# Mutating a minibinder against an EfeO-type cupredoxin-like domain

The target is an EfeO-type cupredoxin-like domain-containing protein from Actinomycetota.

Target sequence: MIPSEDTVEKGKVTFNVSNKGPEDDHELVVIKTDLSPVDLPTNPNGSVNEEGQGIEAIGEIAEFPPGEERTQAFDLESGSYVLICNVYDEAEKESHYQEGMRVSLTVE

Starting binder: RLRLSRRYLMRYRGYNVYFEERDGVYILRLVREDDPSDVVVIYFAYYNLFFYARSSEERAEVAREVLELFEPVLRELARRLR

Co-folded model of the target and the binder:
């Protein structure tokens, strides 16, 4: 078993997010799930289906542009979570989730 | 080329700073010297979105400072490992 390395204390968890990209808007979606970050249910365009099986979308930090920062807190129960950017770039036909903007977080 | 190892980088303001890569995501992990259960994790996905989770404002300040110190290095490392 690989030990958990991404653990925060349950309760009010504050996320500080900075968009350092040159051009794309980003968001942070907080998903409670036991699924691997790479195995979330997806829509046809490759983005995560936030109403899909095996996940519970807790909330999000809404989409914001490059050069900006956001701070938002969520009241999180103990469990396994995956944090994603679920933006889909129509011009480039790119799902940010499929491009790798996903990471696990353990709350305890 | 891709490595799943934790590397010690430095000590900063009472925290030991480690670098690691997991599943294409780069991570800075800050572990407090006098309380190893006090951990701050900074995620660096695709060199253009940085975030961290915390339960106190003090940790946010340290995390922000460490991120500013390492951002250029993390961006270069991510580019080279892809």
């Amino acid at each position: 078993m690989i030990p958990s390395e991404d653990t925060v204390e349950k309760g009010k968890v504050t996320f500080n997010v900075s968009n350092k990209g040159p051009e794309d808007d980003h968001e942070l979606v907080v998903i409670k799930t036991d699924l691997s970050p790479v195995d979330l249910p997806t829509n046809p365009n490759g983005s995560v289906n936030e109403e899909g099986q095996g996940i519970e979308a807790i909330g999000e930090i809404a989409e914001f542009p490059p050069g900006e920062e956001r701070t938002q807190a969520f009241d999180l129960e103990s469990g396994s979570y995956v944090l994603i950017c679920n933006v889909y770039d129509e011009a480039e036909k790119e799902s940010h989730y499929q491009e790798g903007m996903r990471v696990s977080l353990t709350v305890e | 080329r891709l490595r799943l190892s934790r590397r010690y980088l430095m000590r900063y303001r009472g925290y030991n700073v480690y670098f690691e890569e997991r599943d294409g995501v780069y991570i800075l992990r800050l572990v407090r010297e006098d309380d190893p259960s006090d951990v701050v994790v900074i995620y660096f996905a695709y060199y253009n979105l940085f975030f961290y989770a915390r339960s106190s404002e003090e940790r946010a300040e340290v995390a922000r400072e460490v991120l500013e110190l390492f951002e250029p290095v993390l961006r270069e490392l991510a580019r080279r490992l892809r």

All structures and binding outcomes here are computed predictions, not measurements.

## Step 1: Arg29 to Lys, Val41 to Lys, Glu71 to Tyr

Do these mutations impair the binder's hold on the target?

Result: No; predicted binding stays about level.

The starting design has no reliable pose. In the variant, strand residue Lys41 forms a salt bridge with target Asp6 and hydrogen-bonds to the Glu5 backbone, while Lys29 grazes Glu5. Helix residue Tyr71 hydrogen-bonds to the backbone of target Lys20. These plausible contacts bring no clear gain, so the start remains the running best.

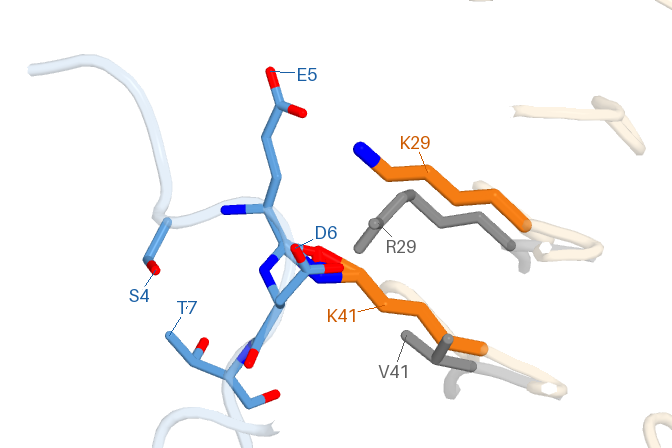
Val41 to Lys and Arg29 to Lys near target Glu5 and Asp6, with old side chains gray, new ones orange and target residues blue. Each close-up shows one of several predicted models, with close polar atoms joined by dashes; the text follows the consensus of the predictions, so the two can differ.

## Step 2: Arg6 to Leu, Phe50 to Met

What's the binding outcome of this pair?

Result: No meaningful shift is predicted.

Loop residue Leu6 rests against target Ile2, and strand residue Met50 against target Leu83. Both are hydrophobic matches, but apparently insufficient, and neither is kept.

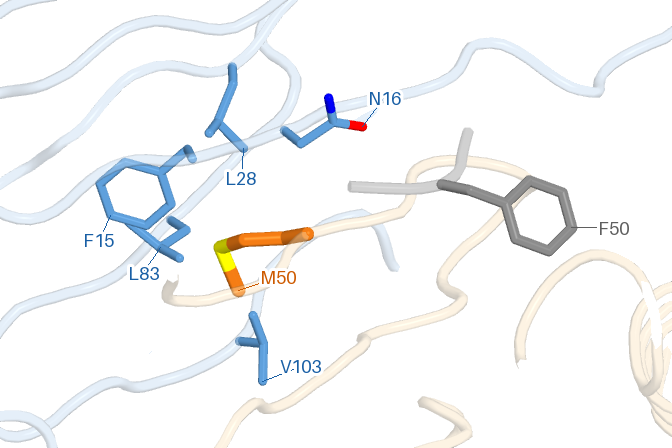
Phe50 to Met near target Phe15, Leu28 and Leu83, with the old binder overlaid on the new pose.

## Step 3: Arg6 to Tyr, Arg22 to Lys, Arg29 to Tyr

What's the verdict on replacing these arginines?

Result: Neutral. Modelled binding is essentially unchanged.

The loop and strand mutations reduce the binder's positive charge, but its placement remains uncertain, leaving no contacts to interpret. The start stays the running best.

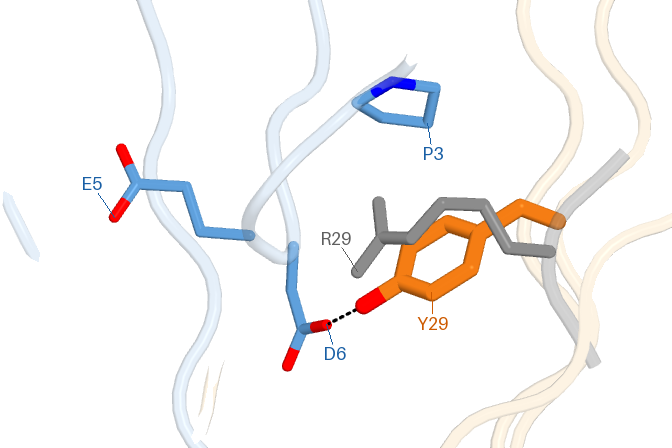
Arg29 to Tyr with target Pro3, Glu5 and Asp6.

## Step 4: Ile27 to Thr, Tyr43 to Trp, Arg54 to Lys

For binding to the target, is this variant an upgrade or a downgrade?

Result: Neither; the prediction is a sideways move.

The mutations sit on three different binder strands. Again no dependable pose emerges, and they are set aside.

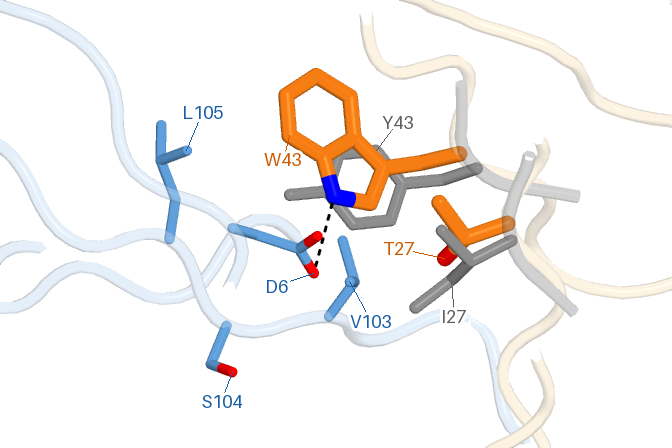
Tyr43 to Trp and Ile27 to Thr with target Asp6, Val103 and Leu105.

## Step 5: Asn48 to Gly, Phe50 to Val, Ser55 to Thr

Does this trio impair binding?

Result: No, it improves predicted binding.

The binder now settles into place. On its fifth strand, Gly48 and Val50 make backbone hydrogen bonds with target Lys20 and Ser18, respectively, as paired β-strands do. Val50 also leans on Lys20, and loop residue Thr55 brushes target Glu9 and Lys12.

Valine favors strands and glycine needs little room, which may help the backbones meet, though no mutation is tested alone. This becomes the running best.

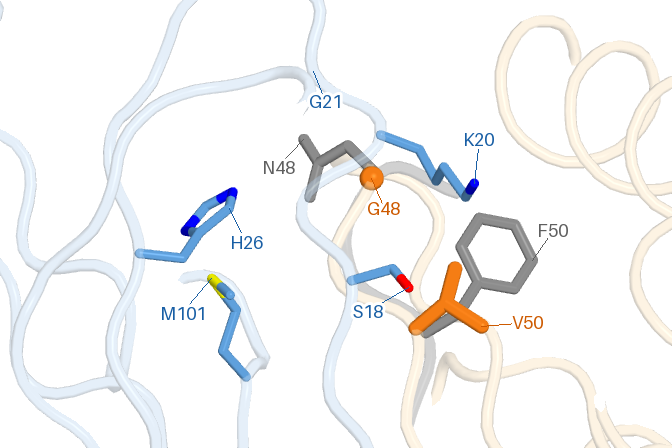
Asn48 to Gly and Phe50 to Val beside target Ser18, Lys20 and His26.

## Step 6: Val25 to Met, Arg59 to Lys

What's the binding outcome of these two mutations?

Result: A predicted improvement.

On the binder's third strand, Val25 only skims target Gly100, whereas the longer Met25 reaches hydrophobic Val103. Binder Tyr47 also gains packing and a hydrogen bond with target Glu99. Helix position 59 makes no lasting contact before or after, so methionine is the likelier contributor. Both mutations are carried forward.

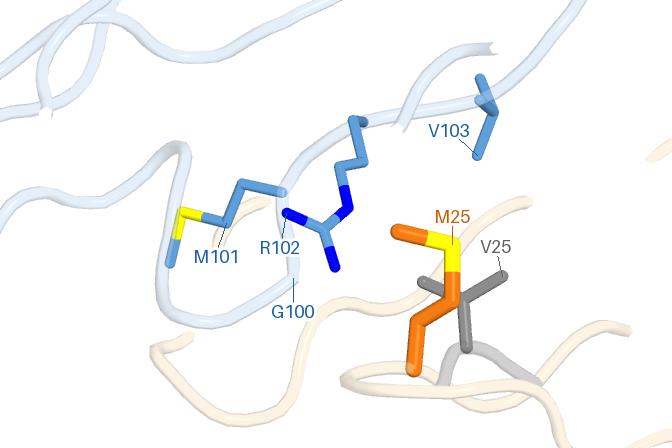
Val25 to Met near target Gly100 and Val103.

## Step 7: Phe51 to Tyr, Glu71 to Met

What's the verdict on this combination?

Result: Unfavorable, with far weaker predicted binding.

Tyr51 occupies the same hydrophobic patch as Phe51, formed by target Val17, Leu28, Leu83 and Val103, but brings a hydroxyl that may be costly to bury. On the binder's helix, Met71 still touches target Lys20 but cannot make glutamate's salt bridge. Either could explain the drop, and both are discarded.

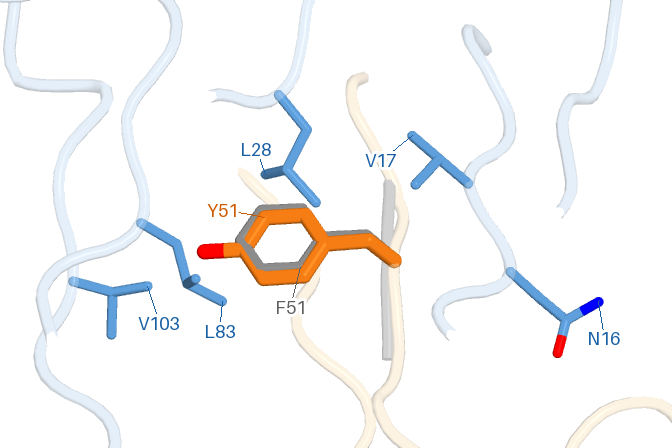
Phe51 to Tyr among target Val17, Leu28, Leu83 and Val103.

## Step 8: Leu49 to Val, Arg54 to Leu

Is this variant an upgrade or a downgrade?

Result: A downgrade in modelled binding.

Both mutations lie on the pairing strand. Val49 keeps target His26 but trades Val17 for Met101. Leu54 retains the backbone bond to target Thr14 while losing arginine's packing there and its hydrogen bond to Asn16.

The pose shifts, separating binder Val50 from target Lys20 and binder Phe51 from target Leu83. The smaller side chains may seat the strand less well. The running best stands.

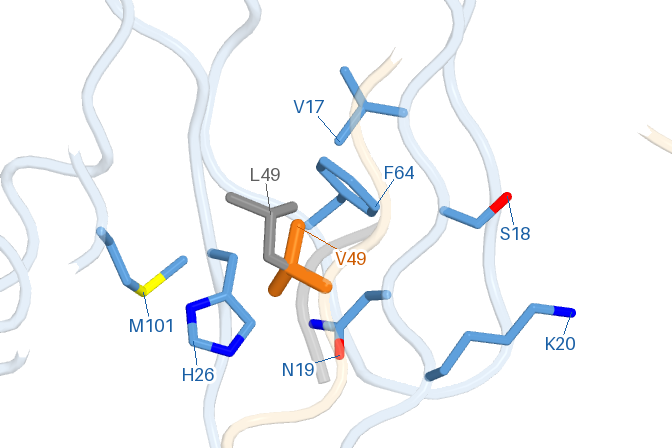
Leu49 to Val near target Val17, His26 and Met101.

## Step 9: Leu4 to Phe, Arg22 to His, Ala53 to Phe

Do these mutations impair binding?

Result: Yes, binding is predicted to suffer.

Loop position 4 stays without a stable contact, and His22 meets target Ile2 where arginine grazed Ser4 and Glu5. Ala53 touches only target Phe15, while Phe53 also reaches Val8, Leu83 and Leu105.

However, binder Phe51 loses target Leu28, and binder Val41 loses target Asp6. The added ring may crowd its neighbors out of position. Nothing is kept.

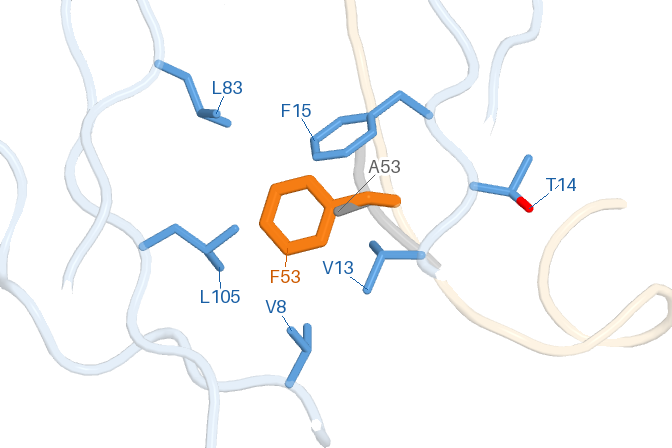
Ala53 to Phe among target Val8, Phe15, Leu83 and Leu105.

## Step 10: Leu4 to Phe, Tyr52 to Glu

What's the binding outcome here?

Result: A large predicted reduction.

In the running best, Tyr52 bonds backbone to backbone with target Asn16 and packs against it. The variant has no reliable pose and is dropped. Since a pose survives with Phe4 in step 9, suspicion falls on Glu52, which lacks the ring and is less suited to a strand.

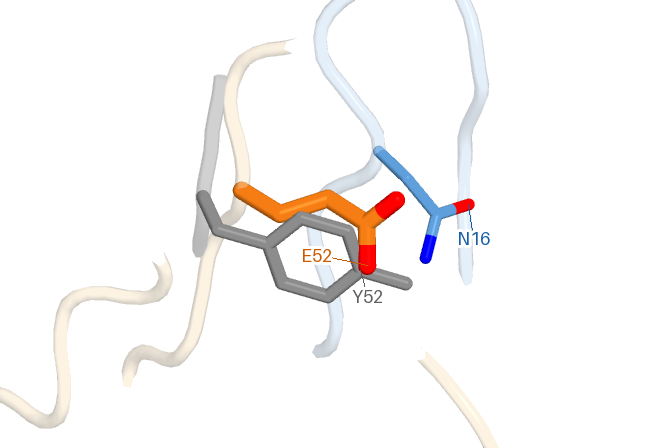
Tyr52 to Glu with target Asn16.

## Step 11: Gly48 to His, Tyr52 to Gln

What's the verdict on these strand mutations?

Result: Unfavorable; computed binding is much weaker.

The original residues pair with the backbone at target Lys20 and Asn16, and the variant can no longer be placed with confidence. Histidine may be too bulky at 48, or glutamine a poor substitute for the ring. The running best is unchanged.

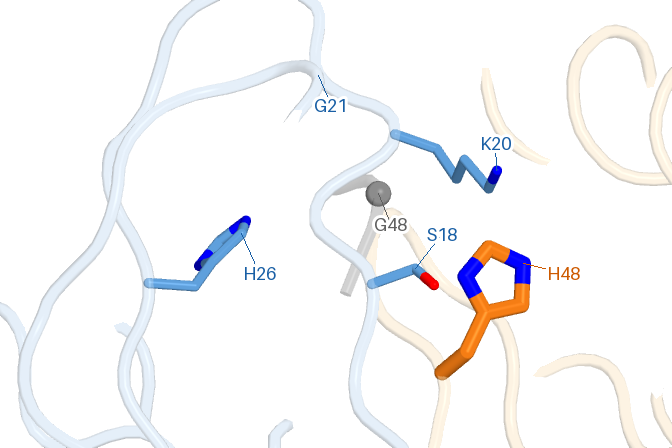
Gly48 to His near target Lys20 and His26, with the variant overlaid on the earlier pose.

## Step 12: Gly48 to Asn, Tyr52 to His

For binding, is this pair an upgrade or a downgrade?

Result: A steep predicted downgrade.

Position 48 regains its starting residue, and position 52 gets a smaller, more polar ring. The pose again becomes uncertain, so neither is kept. This fits a preference for glycine, tyrosine or both.

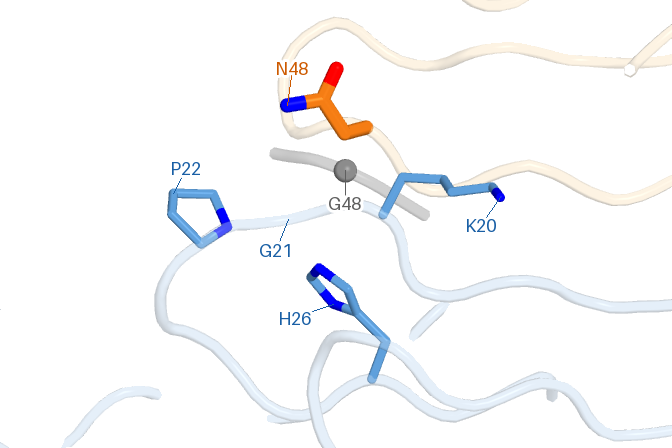
Gly48 to Asn near target Lys20, Gly21 and His26.

## Step 13: Leu4 to Ile, Tyr43 to Glu, Leu49 to Gly

Does this set impair binding?

Result: Yes, severely, according to the prediction.

Leu4 has no stable contact to lose, but strand residue Tyr43 hydrogen-bonds to target Asp6 and packs against Val103, while Leu49 covers target Val17 and His26. Glutamate could repel Asp6, and glycine removes the packing side chain altogether. With no dependable pose left, the variant is discarded.

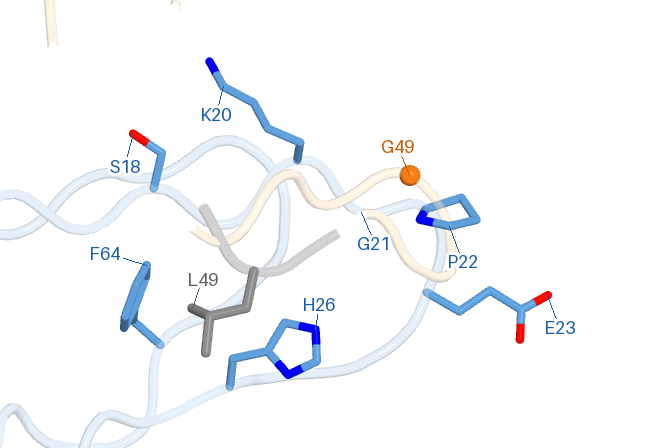
Leu49 to Gly near target Ser18, Lys20 and His26, with the variant overlaid on the earlier pose.

## Step 14: Asp23 to Tyr, Arg75 to Ala

What's the binding outcome of these replacements?

Result: A reduction in expected binding.

Loop position 23 swaps a glancing contact with target Gly100 for equally faint ones with Met1 and Ile2. Helix residue Ala75 sits against target Lys20, which arginine only brushed. Elsewhere, binder Ala45 loses target Met101, while binder Tyr46 and Arg79 gain contacts. These mixed changes do not explain the decline. The running best stays.

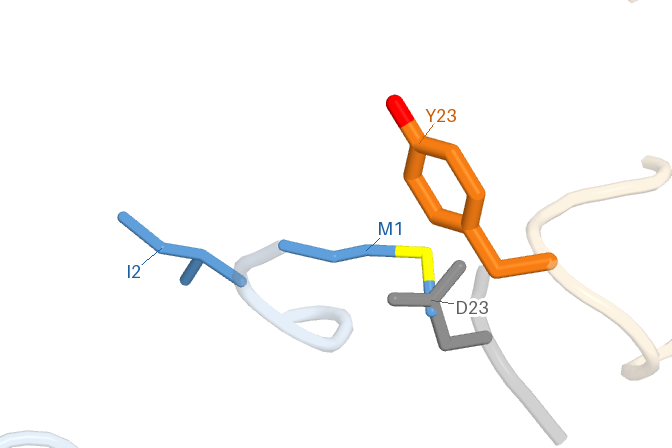
Asp23 to Tyr near target Met1 and Ile2.

## Step 15: Phe44 to Tyr, Arg54 to Tyr

What's the verdict on these two tyrosines?

Result: Favorable: predicted binding improves greatly.

On the fourth strand, Tyr44 packs against target Lys20, where phenylalanine had no lasting contact. Tyr54 preserves the backbone bond and packing with target Thr14, and binder Arg82 now reaches target Pro22.

Several contacts prove dispensable, including position 54's hydrogen bond to target Asn16, Tyr47's to target Glu99, and Leu49's packing with target Val17. Tyrosine suits strands and partly exposed surfaces, which may help at either site. The pair joins the running best.

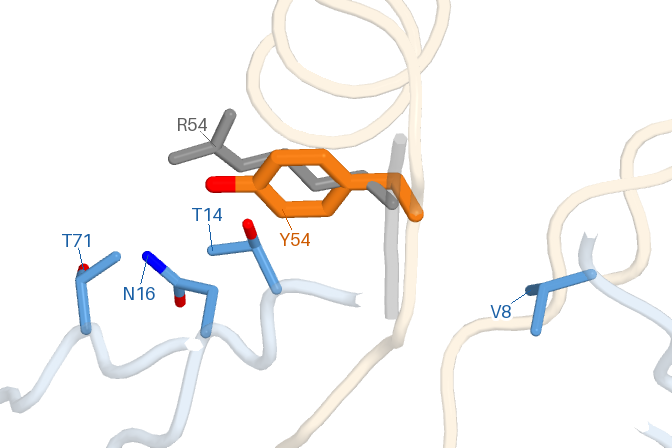
Arg54 to Tyr beside target Thr14 and Asn16.

## Step 16: Tyr43 to Leu, Tyr52 to Ser, Tyr54 to Thr

Is this variant an upgrade or a downgrade?

Result: A major downgrade in predicted binding.

Leu43 keeps target Val103 but loses Asp6. Ser52 and Thr54 retain their backbone bonds to target Asn16 and Thr14, yet no longer pack against them, and binder Val50 loses its packing with target Lys20. Strand pairing apparently needs side-chain support. The mutations are not kept.

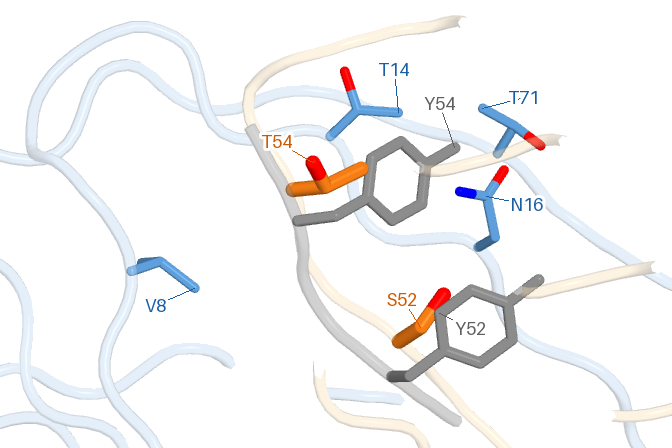
Tyr54 to Thr and Tyr52 to Ser beside target Thr14 and Asn16.

## What the target wants from a binder

The best design overall comes from step 15 and carries the mutations of steps 5, 6 and 15. It has a confidently modelled interface and far better predicted binding than the start.

Final binder: RLRLSRRYLMRYRGYNVYFEERDGMYILRLVREDDPSDVVVIYYAYYGLVFYAYTSEEKAEVAREVLELFEPVLRELARRLR

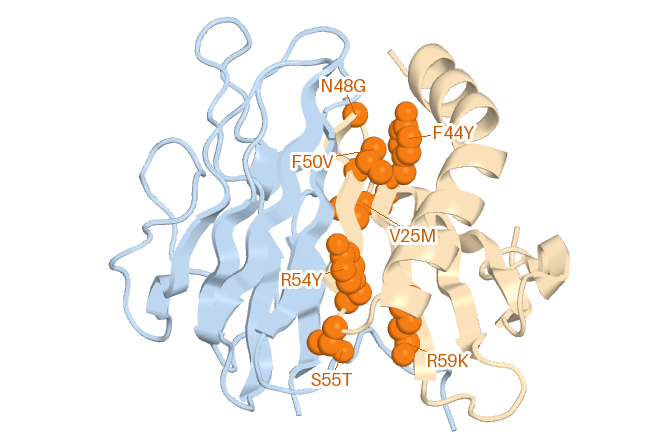
The final complex, with the target pale blue, the binder pale orange and side chains that differ from the start as orange spheres.

The predictions favor a binder strand whose Gly48, Val50, Tyr52 and Tyr54 pair with the target backbone at Lys20, Ser18, Asn16 and Thr14, with small residues at the first two positions and aromatic rings at the others. Between them, binder Leu49 covers target His26 and Met101, Phe51 fills the hydrophobic patch around target Leu28, and compact Ala53 meets target Phe15.

Around this strand, the models favor Met25 and Tyr43 against target Val103, Tyr43's hydrogen bond to target Asp6, and Tyr44 and Glu71 beside target Lys20.

They argue against enlarging binder positions 48 or 53, shrinking 49, adding polarity at 51, or replacing the tyrosines at 43, 52 and 54 with smaller or acidic residues. Because mutations always come in groups, each single-position preference remains an inference.